Substitutions in an antibody against a tetratricopeptide repeat protein

The target is a tetratricopeptide repeat protein, or possibly one domain of it: MDHFADRLRAAPQSRLQRGAATEALRLARELARQAQLLEDPSGEPREMPDAGMFAAADQITVAVHDLALVLTDEGQVDEAVQLVEEAQKRAGV

The starting antibody Fv, numbered sequentially along each chain, is: VH: EVQLVESGGGLIQPGGSLRLSCAASGFTFSNYAMSWVRQAPGKGLEWVSVINKGGKTAYADSVKGRFTISRDNSKNTLYLQMSSLRAEDTAVYYCARIDLLYFGYWGQGTMVTVSS VL: DIQMTQSPFTLSASVGDRVTITCRASQSIGYSLNWYQQKPGKAPKLLIYAFFLLHSGVPSRFSGSESGTDFTLTISSLQPEDFATYYCQQVHSFPWTFGQGTKVEIK

Modelled complex:
């Protein structure tokens, strides 16, 4: 799961500005939202704040760790890994 | 293999009560959030309720206060207690397992008809 | 509540046609869009999750894409077994909502 975040940190800044950071932030926000909904379906998820280009990789790492703490089944972990990997392909990193 | 089998549907008069059951097998039931989804004859799908693995719940506004979702992890069974039933509650009721972002496994459905 | 508006309601097509179905969300839903196929008398079957990822066992002629709040399911070459009703679903926020469905009829 950390592979996507590590690749974003290594990517040139100009690539991050061209789209990879935007997709990474969208993914991180949605993963964090799903973790909150799975923990408390009656609550309203809090939005992650915007933190800039370098923070996108860190926000993905935090969102992945938060989701991994909630997931208790290997099949759910496999699906989360697949989502991260396919989002990485879509973003070009 | 994952299986979800709903039961308990039938014909009931308006104002009546009915409890649906969904027997789960082929996975560790206690690890998954579960949902009820319904479909009125000839109509689309409507989400009804969810229960997470810790027992916390959410409901569609159309059923809030009348329906109660619950689970018994020792029996691998999901329940929907329906009360104050109305004609518009007539539908096939599906039990579904919630994976990360989707309903990957559905039961066959059980028909509830609310009619005089 | 997030409304999911599908178009068209009914679509007639021939075997081999490229078919597109559109689903519009009333607000941003990120990755949280699924597509289901339902044949008469059967439970829905998941086709696509996270708007673009094919569920296991789904033929590659199915694909999904997005542009902002518009989501598209594409069948690249319609087969006889693709006669069905298709639903989009958002799982971004409660209540989780479905589109009204698109019935695909084989011409």
């Amino acid at each position: 799961m950390d592979h996507f975040a590590d690749r974003l940190r290594a990517a040139p800044q100009s690539r991050l500005q061209r789209g990879a950071a935007t997709e990474a932030l969208r993914l991180a926000r949605e993963l964090a939202r799903q973790a909150q909904l799975l923990e408390d379906p009656s609550g309203e998820p809090r939005e992650m704040p915007d933190a800039g280009m370098f923070a996108a990789a860190d926000q993905i790492t935090v969102a992945v760790h938060d989701l991994a703490l909630v997931l208790t089944d290997e099949g759910q972990v496999d699906e989360a890994v697949q989502l991260v990997e396919e989002a990485q392909k879509r973003a070009g990193v | 293999e994952v299986q979800l089998v709903e039961s308990g549907g039938g014909l009931i008069q308006p104002g009546g009560s009915l409890r649906l059951s969904c027997a789960a097998s082929g996975f560790t039931f206690s690890n998954y959030a579960m949902s009820w989804v319904r479909q009125a004859p000839g109509k689309g799908l409507e989400w009804v309720s969810v229960i997470n693995k810790g027992g916390k719940t959410a409901y569609a506004d159309s059923v809030k206060g009348r329906f109660t979702i619950s689970r018994d992890n020792s029996k691998n069974t999901l329940y929907l207690q329906m009360s104050s039933l109305r004609a518009e509650d007539t539908a096939v009721y599906y039990c579904a397992r919630i994976d990360l972002l989707y309903f990957g496994y559905w039961g066959q459905g059980t028909m509830v008809t609310v009619s005089s | 509540d997030i409304q999911m508006t599908q178009s068209p309601f009914t679509l007639s097509a021939s075997v081999g046609d490229r078919v597109t179905i559109t689903c519009r969300a009333s607000q941003s839903i990120g990755y949280s869009l699924n597509w289901y196929q339902q044949k008469p008398g059967k439970a829905p079957k998941l086709l696509i999750y996270a708007f673009f990822l094919l569920h296991s066992g789904v033929p590659s002629r199915f694909s999904g894409s997005e542009s902002g709040t518009d989501f598209t399911l594409t069948i690249s070459s319609l087969q006889p077994e693709d006669f069905a009703t298709y639903y989009c679903q958002q799982v971004h926020s409660f209540p989780w909502t479905f589109g009204q469905g698109t019935k695909v009829e084989i011409k």

All structures and outcomes here are computed predictions, not measurements.

The first candidate, heavy K56→R/light Y31→P/light L53→Y, is predicted to bind about as tightly as the starting design, which remains the reference. The arginine adds a hydrogen bond to the backbone of target E39, and the new tyrosine lies against target L83 and R90. Proline, however, has no hydroxyl and loses the old tyrosine's bond to target E23. Gains and losses may cancel.

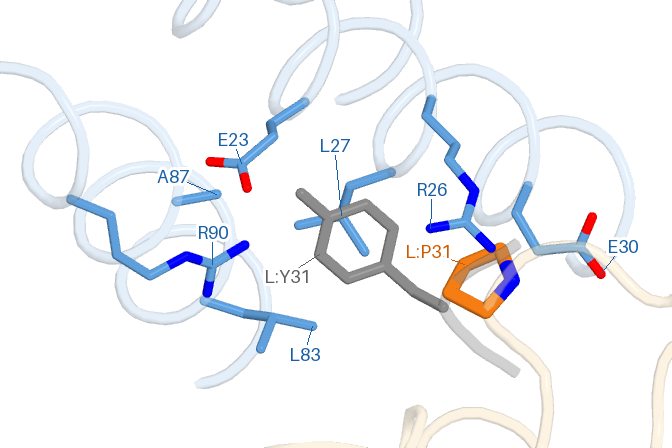
Light Y31→P near target E23, R26, L27 and E30, with the old side chain gray, the new one orange and target residues blue. Here and below, any dashes link polar atoms that lie close in one sampled model; only those that persist from model to model count as bonds in the text.

With heavy L100→W/light G30→I/light S32→G/light S93→F, the modelled interface deteriorates, and the reference stays. In the reference, heavy L100 fits against target L67 and A80, and light S32 hydrogen-bonds to target E30. Tryptophan may be too bulky, and glycine cannot make a side-chain bond, but the candidate's placement is too uncertain to confirm either explanation.

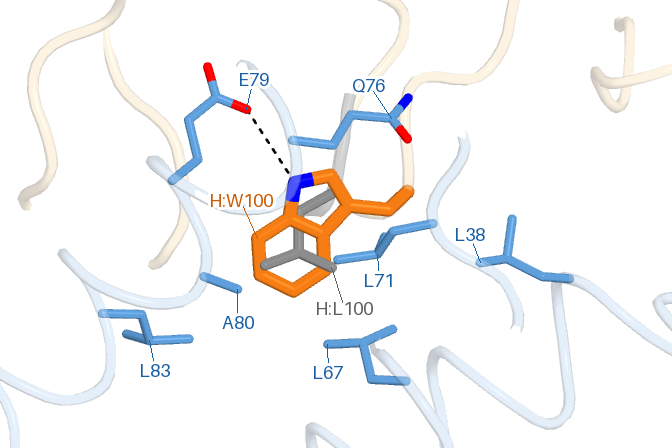
Heavy L100→W among target L67, L71, E79 and A80.

Heavy A58→S/light L53→S is predicted to bind more tightly and becomes the reference. Heavy position 58 still rests on target P41. The smaller light S53 largely withdraws from target L83 and E86, while light Y49 gains contact with target L83 and light F52 with target L83 and A87. Trimming one side chain may let its aromatic neighbors settle onto the helix, though the heavy substitution could also contribute.

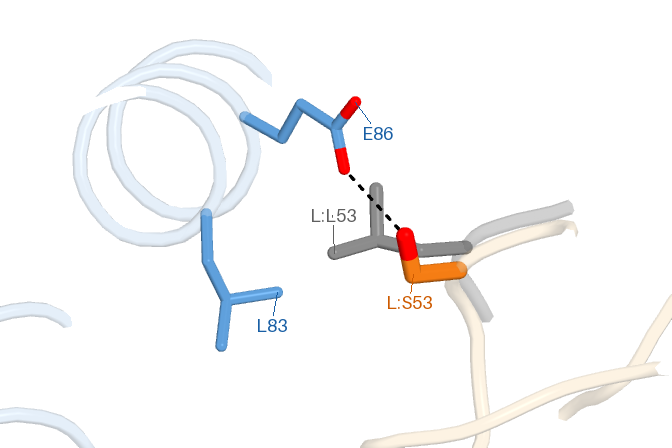
Light L53→S beside target L83 and E86.

Heavy T57→Q/light V91→S leaves the modelled interface essentially unchanged and is not kept. Heavy position 57 only grazes target P41 and S42 with either side chain. Light position 91 loses a backbone hydrogen bond to target Q34, apparently at little cost.

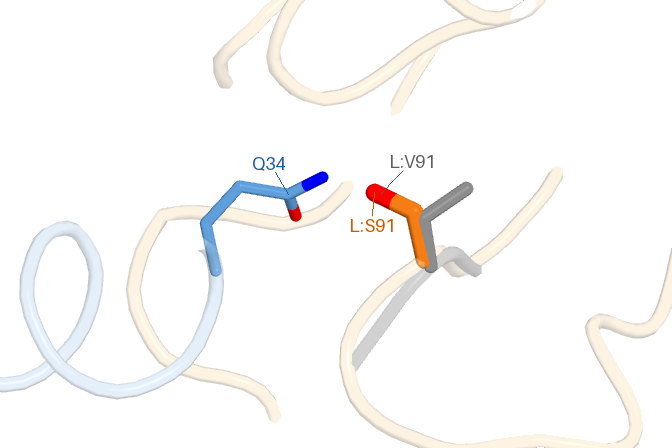
Light V91→S beside target Q34.

For heavy D99→N/light F94→Y, predicted binding is about level, so the reference holds. Asparagine removes a negative charge near target E79 but makes little contact. Tyrosine preserves the ring's packing on target L37 and P41 and adds a hydrogen bond to the L37 backbone, while heavy V50 loses touch with P41.

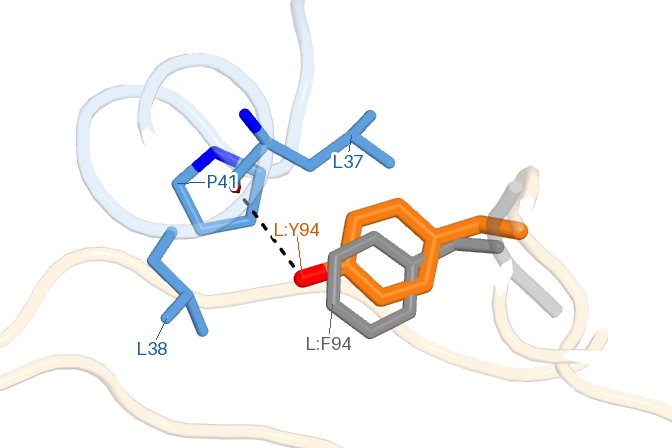
Light F94→Y with target L37, L38 and P41.

Light Y49→R/F52→I is predicted to bind more weakly and is discarded. Arginine, at a framework position, forms a salt bridge with target E79 and a hydrogen bond to target Q82. Isoleucine, though, reaches only target R90, where phenylalanine also covered target L83, E86 and A87. The new charge pair probably cannot repay that lost packing.

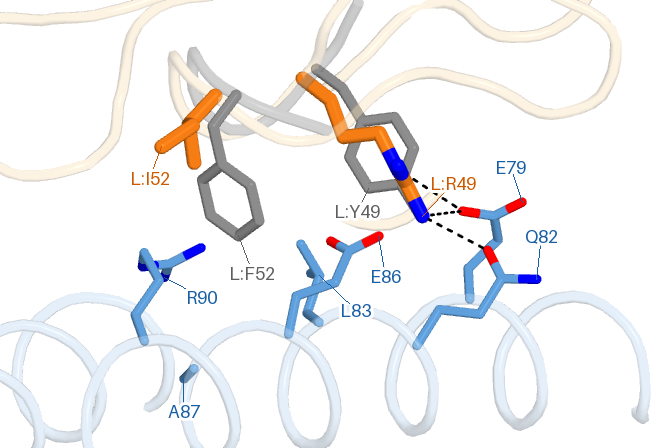
Light Y49→R/F52→I along target E79, Q82, L83, E86, A87 and R90.

The candidate heavy S58→G/heavy L101→M/light S32→L/light F94→H makes the modelled interface deteriorate and is set aside. Methionine extends to target L83, and histidine bonds to the backbone of target P41, but glycine nearly leaves that proline. Target E30 loses its hydrogen bonds to light S32 and H92. Placing leucine against a carboxylate that had polar partners is a plausible cost.

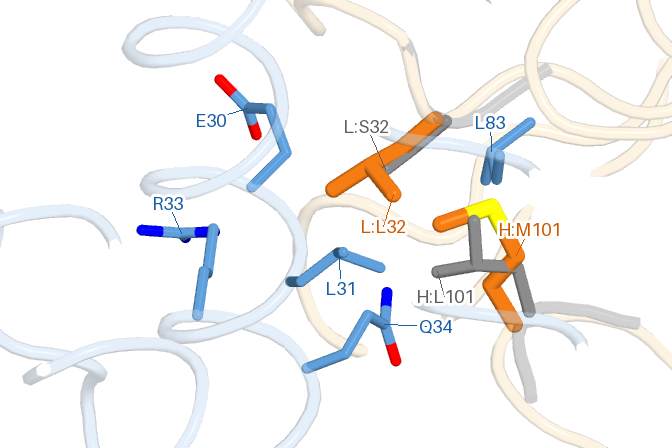
Heavy L101→M and light S32→L near target E30, L31, Q34 and L83.

Under heavy Y32→F/light I29→Y/light H92→Q, predicted binding weakens, and the reference is retained. Phenylalanine cannot keep the hydrogen bond to target D73. Glutamine keeps the backbone bond to target R33 but loses histidine's side-chain bonds to target E30 and R33. Light Y29 finds no stable partner, and nearby light Y31 loses target E23, R26 and L27. Any of these losses could matter.

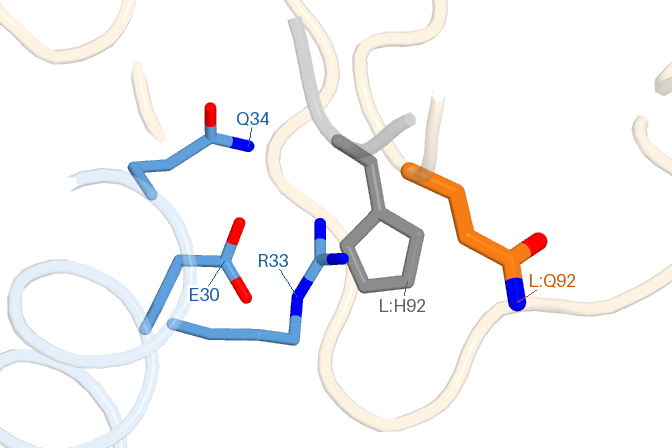
Light H92→Q facing target E30, R33 and Q34.

Heavy D99→Y/light S53→D is predicted to bind much more weakly and is dropped. Both original residues make only glancing contact, and the candidate has no reliable placement. From their positions, tyrosine might crowd the area around target Q76, and aspartate might repel target E86.

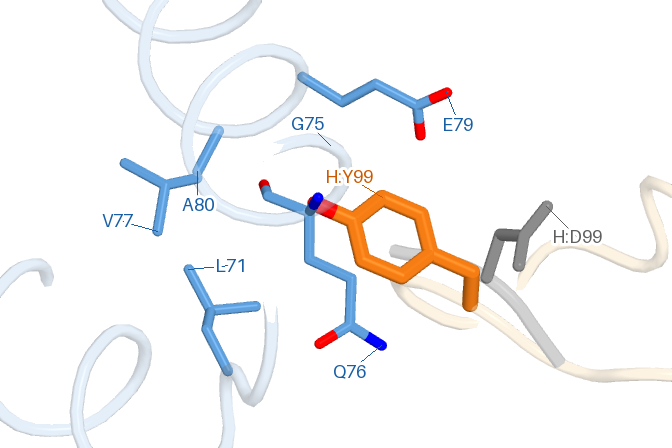
Heavy D99→Y near target L71, Q76, E79 and A80.

The substitutions heavy K53→F/light H92→E cause the modelled interface to deteriorate sharply, leaving the reference in place. Phenylalanine touches target V70 but cannot replace lysine's hydrogen bond to its backbone. Glutamate forms a salt bridge with target R33, yet also sits close to target E30, formerly histidine's hydrogen-bond partner. Repulsion there may outweigh the bridge.

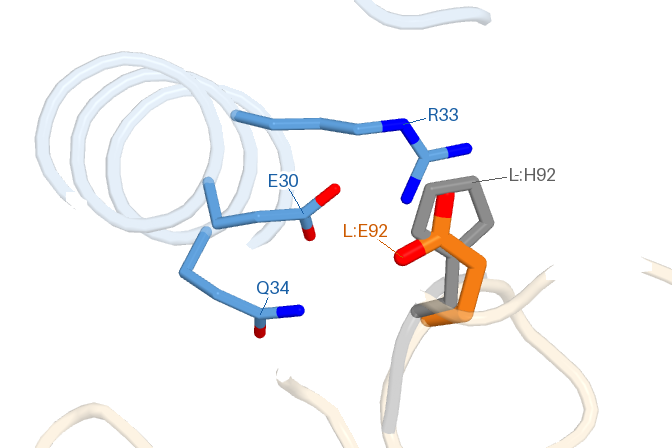
Light H92→E with target E30, R33 and Q34.

Heavy Y32→F/light Y49→F makes no appreciable difference to predicted binding and is not adopted. Removing the hydroxyls removes hydrogen bonds to target D73 and E79, but the heavy ring packs on target D73 and Q76, and the light ring on target E79 and L83. This suggests that heavy Y32→F was not the main liability in its earlier combination.

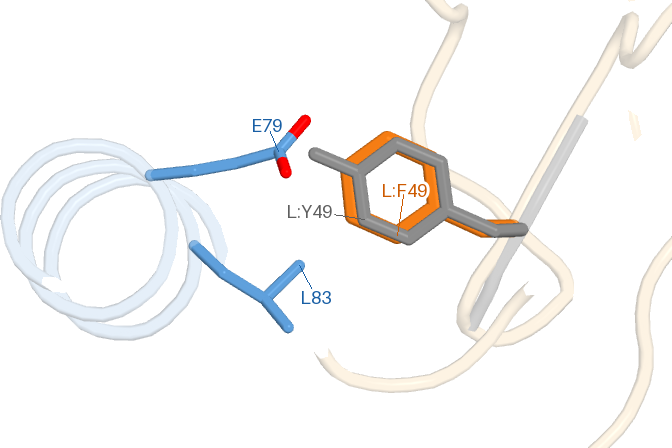
Light Y49→F against target E79 and L83.

With heavy L101→I/light Y31→F/light F52→D/light S53→Y, the antibody is predicted to bind more weakly, and the reference stands. Isoleucine preserves contact with target L31 and Q34. Light F31 loses target E23 and L27, although light Y53 picks up E23. Aspartate trades the broad packing of light F52 for a salt bridge and backbone bond to target R90. Again, a charge pair seems a poor substitute for that ring's coverage.

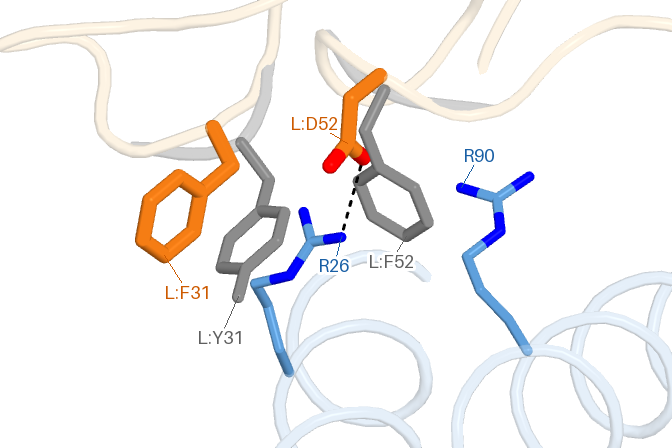
Light Y31→F/F52→D near target R26 and R90, with the old binder superimposed on the new pose.

For heavy Y102→K/light I29→Y/light S53→N/light V91→H, the modelled interface deteriorates, and nothing is carried forward. Lysine makes a salt bridge with target E79 in place of tyrosine's hydrogen bond and packing. Asparagine touches target E86, while histidine loses the backbone bond to target Q34. As in the earlier candidate with light Y29, light Y31 loses target E23 and L27, hinting that a bulky residue at 29 disturbs this loop.

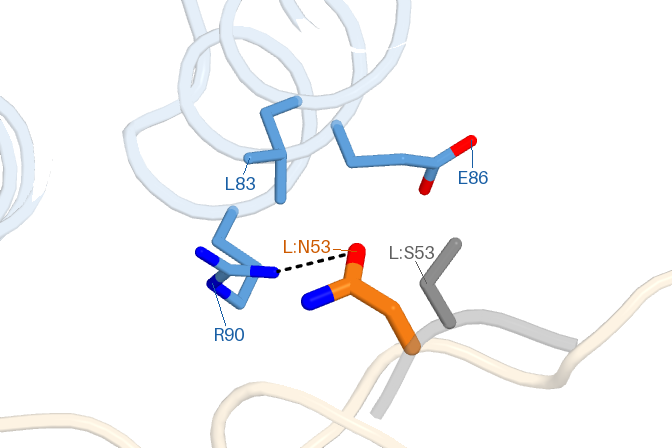
Light S53→N near target L83, E86 and R90.

Light Y49→N/F51→L is predicted to bind about as well as the reference, which is kept. The smaller residues give up most contact with target E79, L83 and R90, and light F52 loses much of its packing too. Light Y31 gains contact with target E30, but the contacts do not really explain why these losses are tolerated.

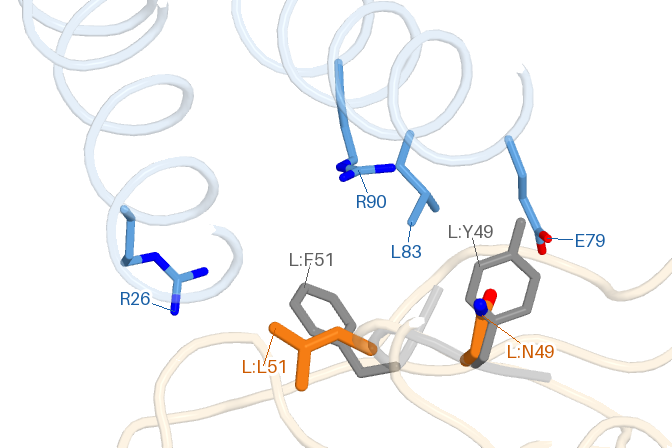
Light Y49→N/F51→L with target R26, E79, L83 and R90.

Heavy N52→E/light I29→D/light G30→I is predicted to bind far more weakly and is discarded. Heavy N52 normally hydrogen-bonds to the backbone of target L38 and E39. Glutamate cannot donate such bonds and would bring negative charge toward target E39 and D40, as light D29 might toward target E30. With no dependable model of this complex, these remain inferences.

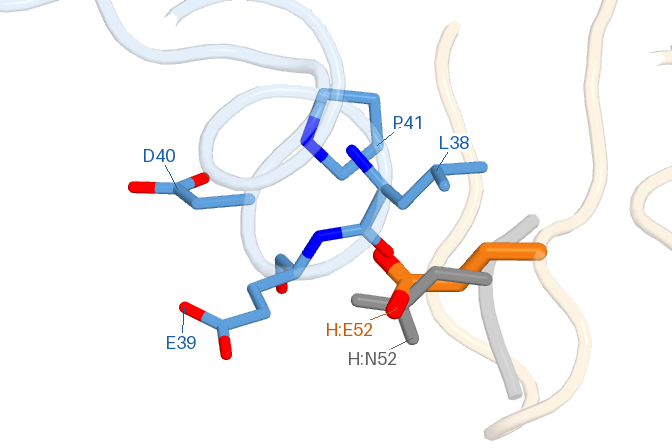
Heavy N52→E beside target L38, E39, D40 and P41.

With heavy A33→N/heavy D99→N/heavy F103→L/light F94→Y, the modelled interface improves, making this the reference. Heavy N33 only brushes target L38, heavy N99 lies near target E79, and heavy L103 has no persistent target contact. Light Y94 still covers target L37 and P41. Light G30 gains a backbone bond to target R26, while light Y49 loses target E79. Heavy D99→N/light F94→Y made no difference alone, so the added substitutions probably matter, perhaps through loop shape; the contacts offer no clear cause.

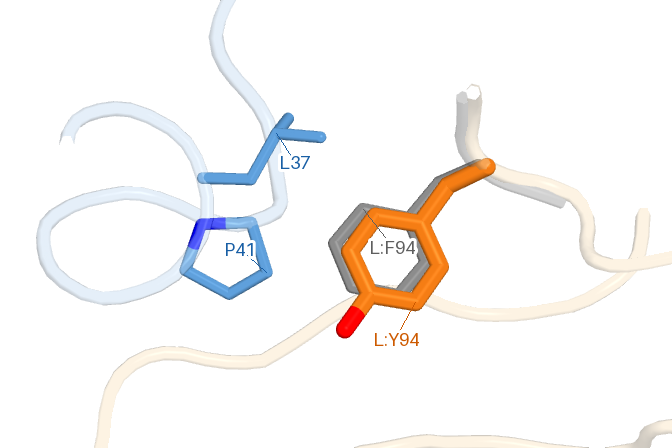
Light F94→Y against target L37 and P41.

Heavy Y102→H/light G30→N/light L33→V is predicted to bind more tightly and takes over as the reference. Histidine keeps the hydrogen bond to target E79, and heavy N99 now bonds to it too. Where glycine offered only its backbone, light N30 packs on target R26 and hydrogen-bonds to both its side chain and backbone. Light V33 makes no steady target contact. The richer polar network is a likely source of the gain, although light Y31 loses its bond to target E23.

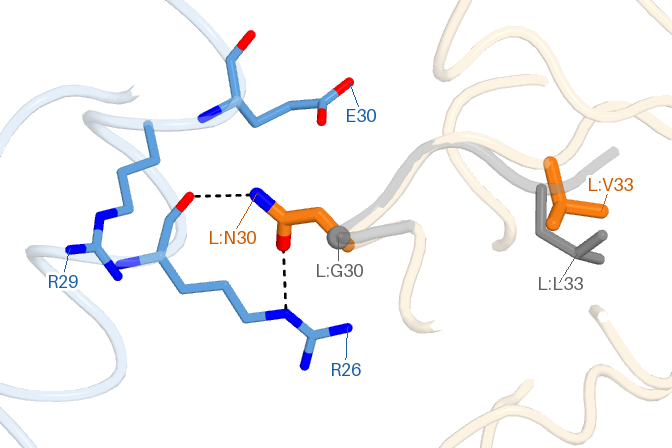
Light G30→N/L33→V near target R26, R29 and E30.

After heavy N33→A/light N30→D/light V91→I, the modelled interface deteriorates, so the reference is unchanged. Alanine removes the hydrogen bond that heavy N33 now makes to the backbone of target L38. Light position 91 shifts its backbone bond from target R33 to Q34. Aspartate forms a salt bridge with target R26 but loses asparagine's hydrogen-bond network. An amide, which can both donate and accept, may suit this spot better.

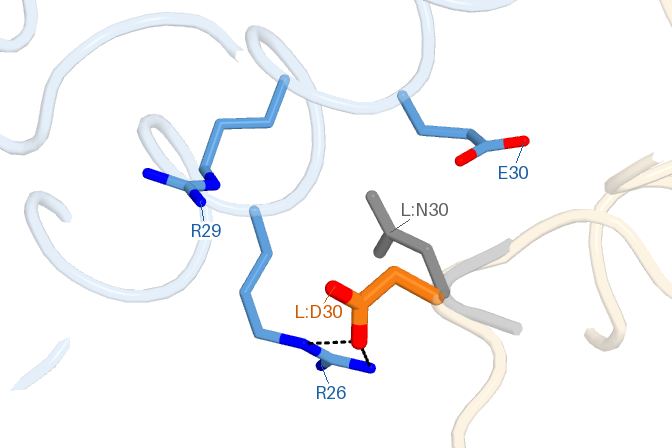
Light N30→D near target R26, R29 and E30.

The best design carries heavy A33→N/A58→S/D99→N/Y102→H/F103→L and light G30→N/L33→V/L53→S/F94→Y. It is predicted to bind much more tightly than the start, with a confidently modelled interface: VH: EVQLVESGGGLIQPGGSLRLSCAASGFTFSNYNMSWVRQAPGKGLEWVSVINKGGKTSYADSVKGRFTISRDNSKNTLYLQMSSLRAEDTAVYYCARINLLHLGYWGQGTMVTVSS VL: DIQMTQSPFTLSASVGDRVTITCRASQSINYSVNWYQQKPGKAPKLLIYAFFSLHSGVPSRFSGSESGTDFTLTISSLQPEDFATYYCQQVHSYPWTFGQGTKVEIK

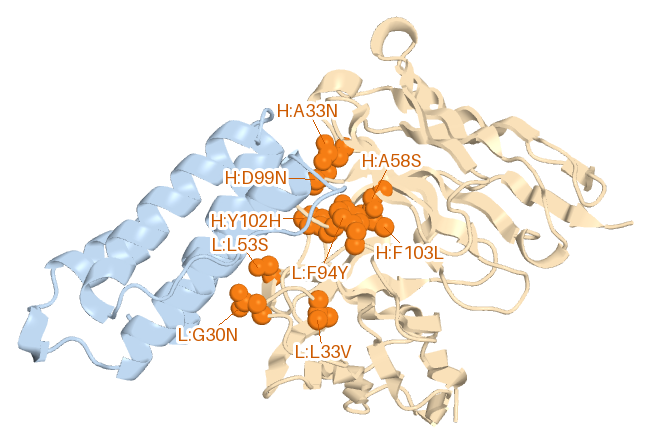
The final complex, with the target pale blue, the antibody pale orange and side chains that differ from the start as orange spheres.

For this target, the predictions favor nonpolar packing surrounded by hydrogen bonds, with the caveat that every substitution was tested in combination. Leucines at heavy 100 and 101 cover the helical surface around target A80, Q34 and L38. Aromatic rings suit light 31 against target R26 and L27, light 52 along target L83 to R90, and light 94 on target L37 and P41. A small serine fits beside the ring at light 53.

The favored polar partners are mostly neutral: light N30 for target R26, light S32 and H92 around target E30 and R33, and heavy N99 and H102 for target E79. Heavy N33, N52 and K53 supply hydrogen-bond donors to the target backbone at L38, E39 and V70.

The predictions argue against new acidic residues near target E30, E39, D40 or E86, and against bulky replacements at heavy 99 and 100 or light 29. They also disfavor giving up broad packing or a hydrogen-bond network for a salt bridge, since every candidate that introduced one is predicted to bind more weakly than its reference.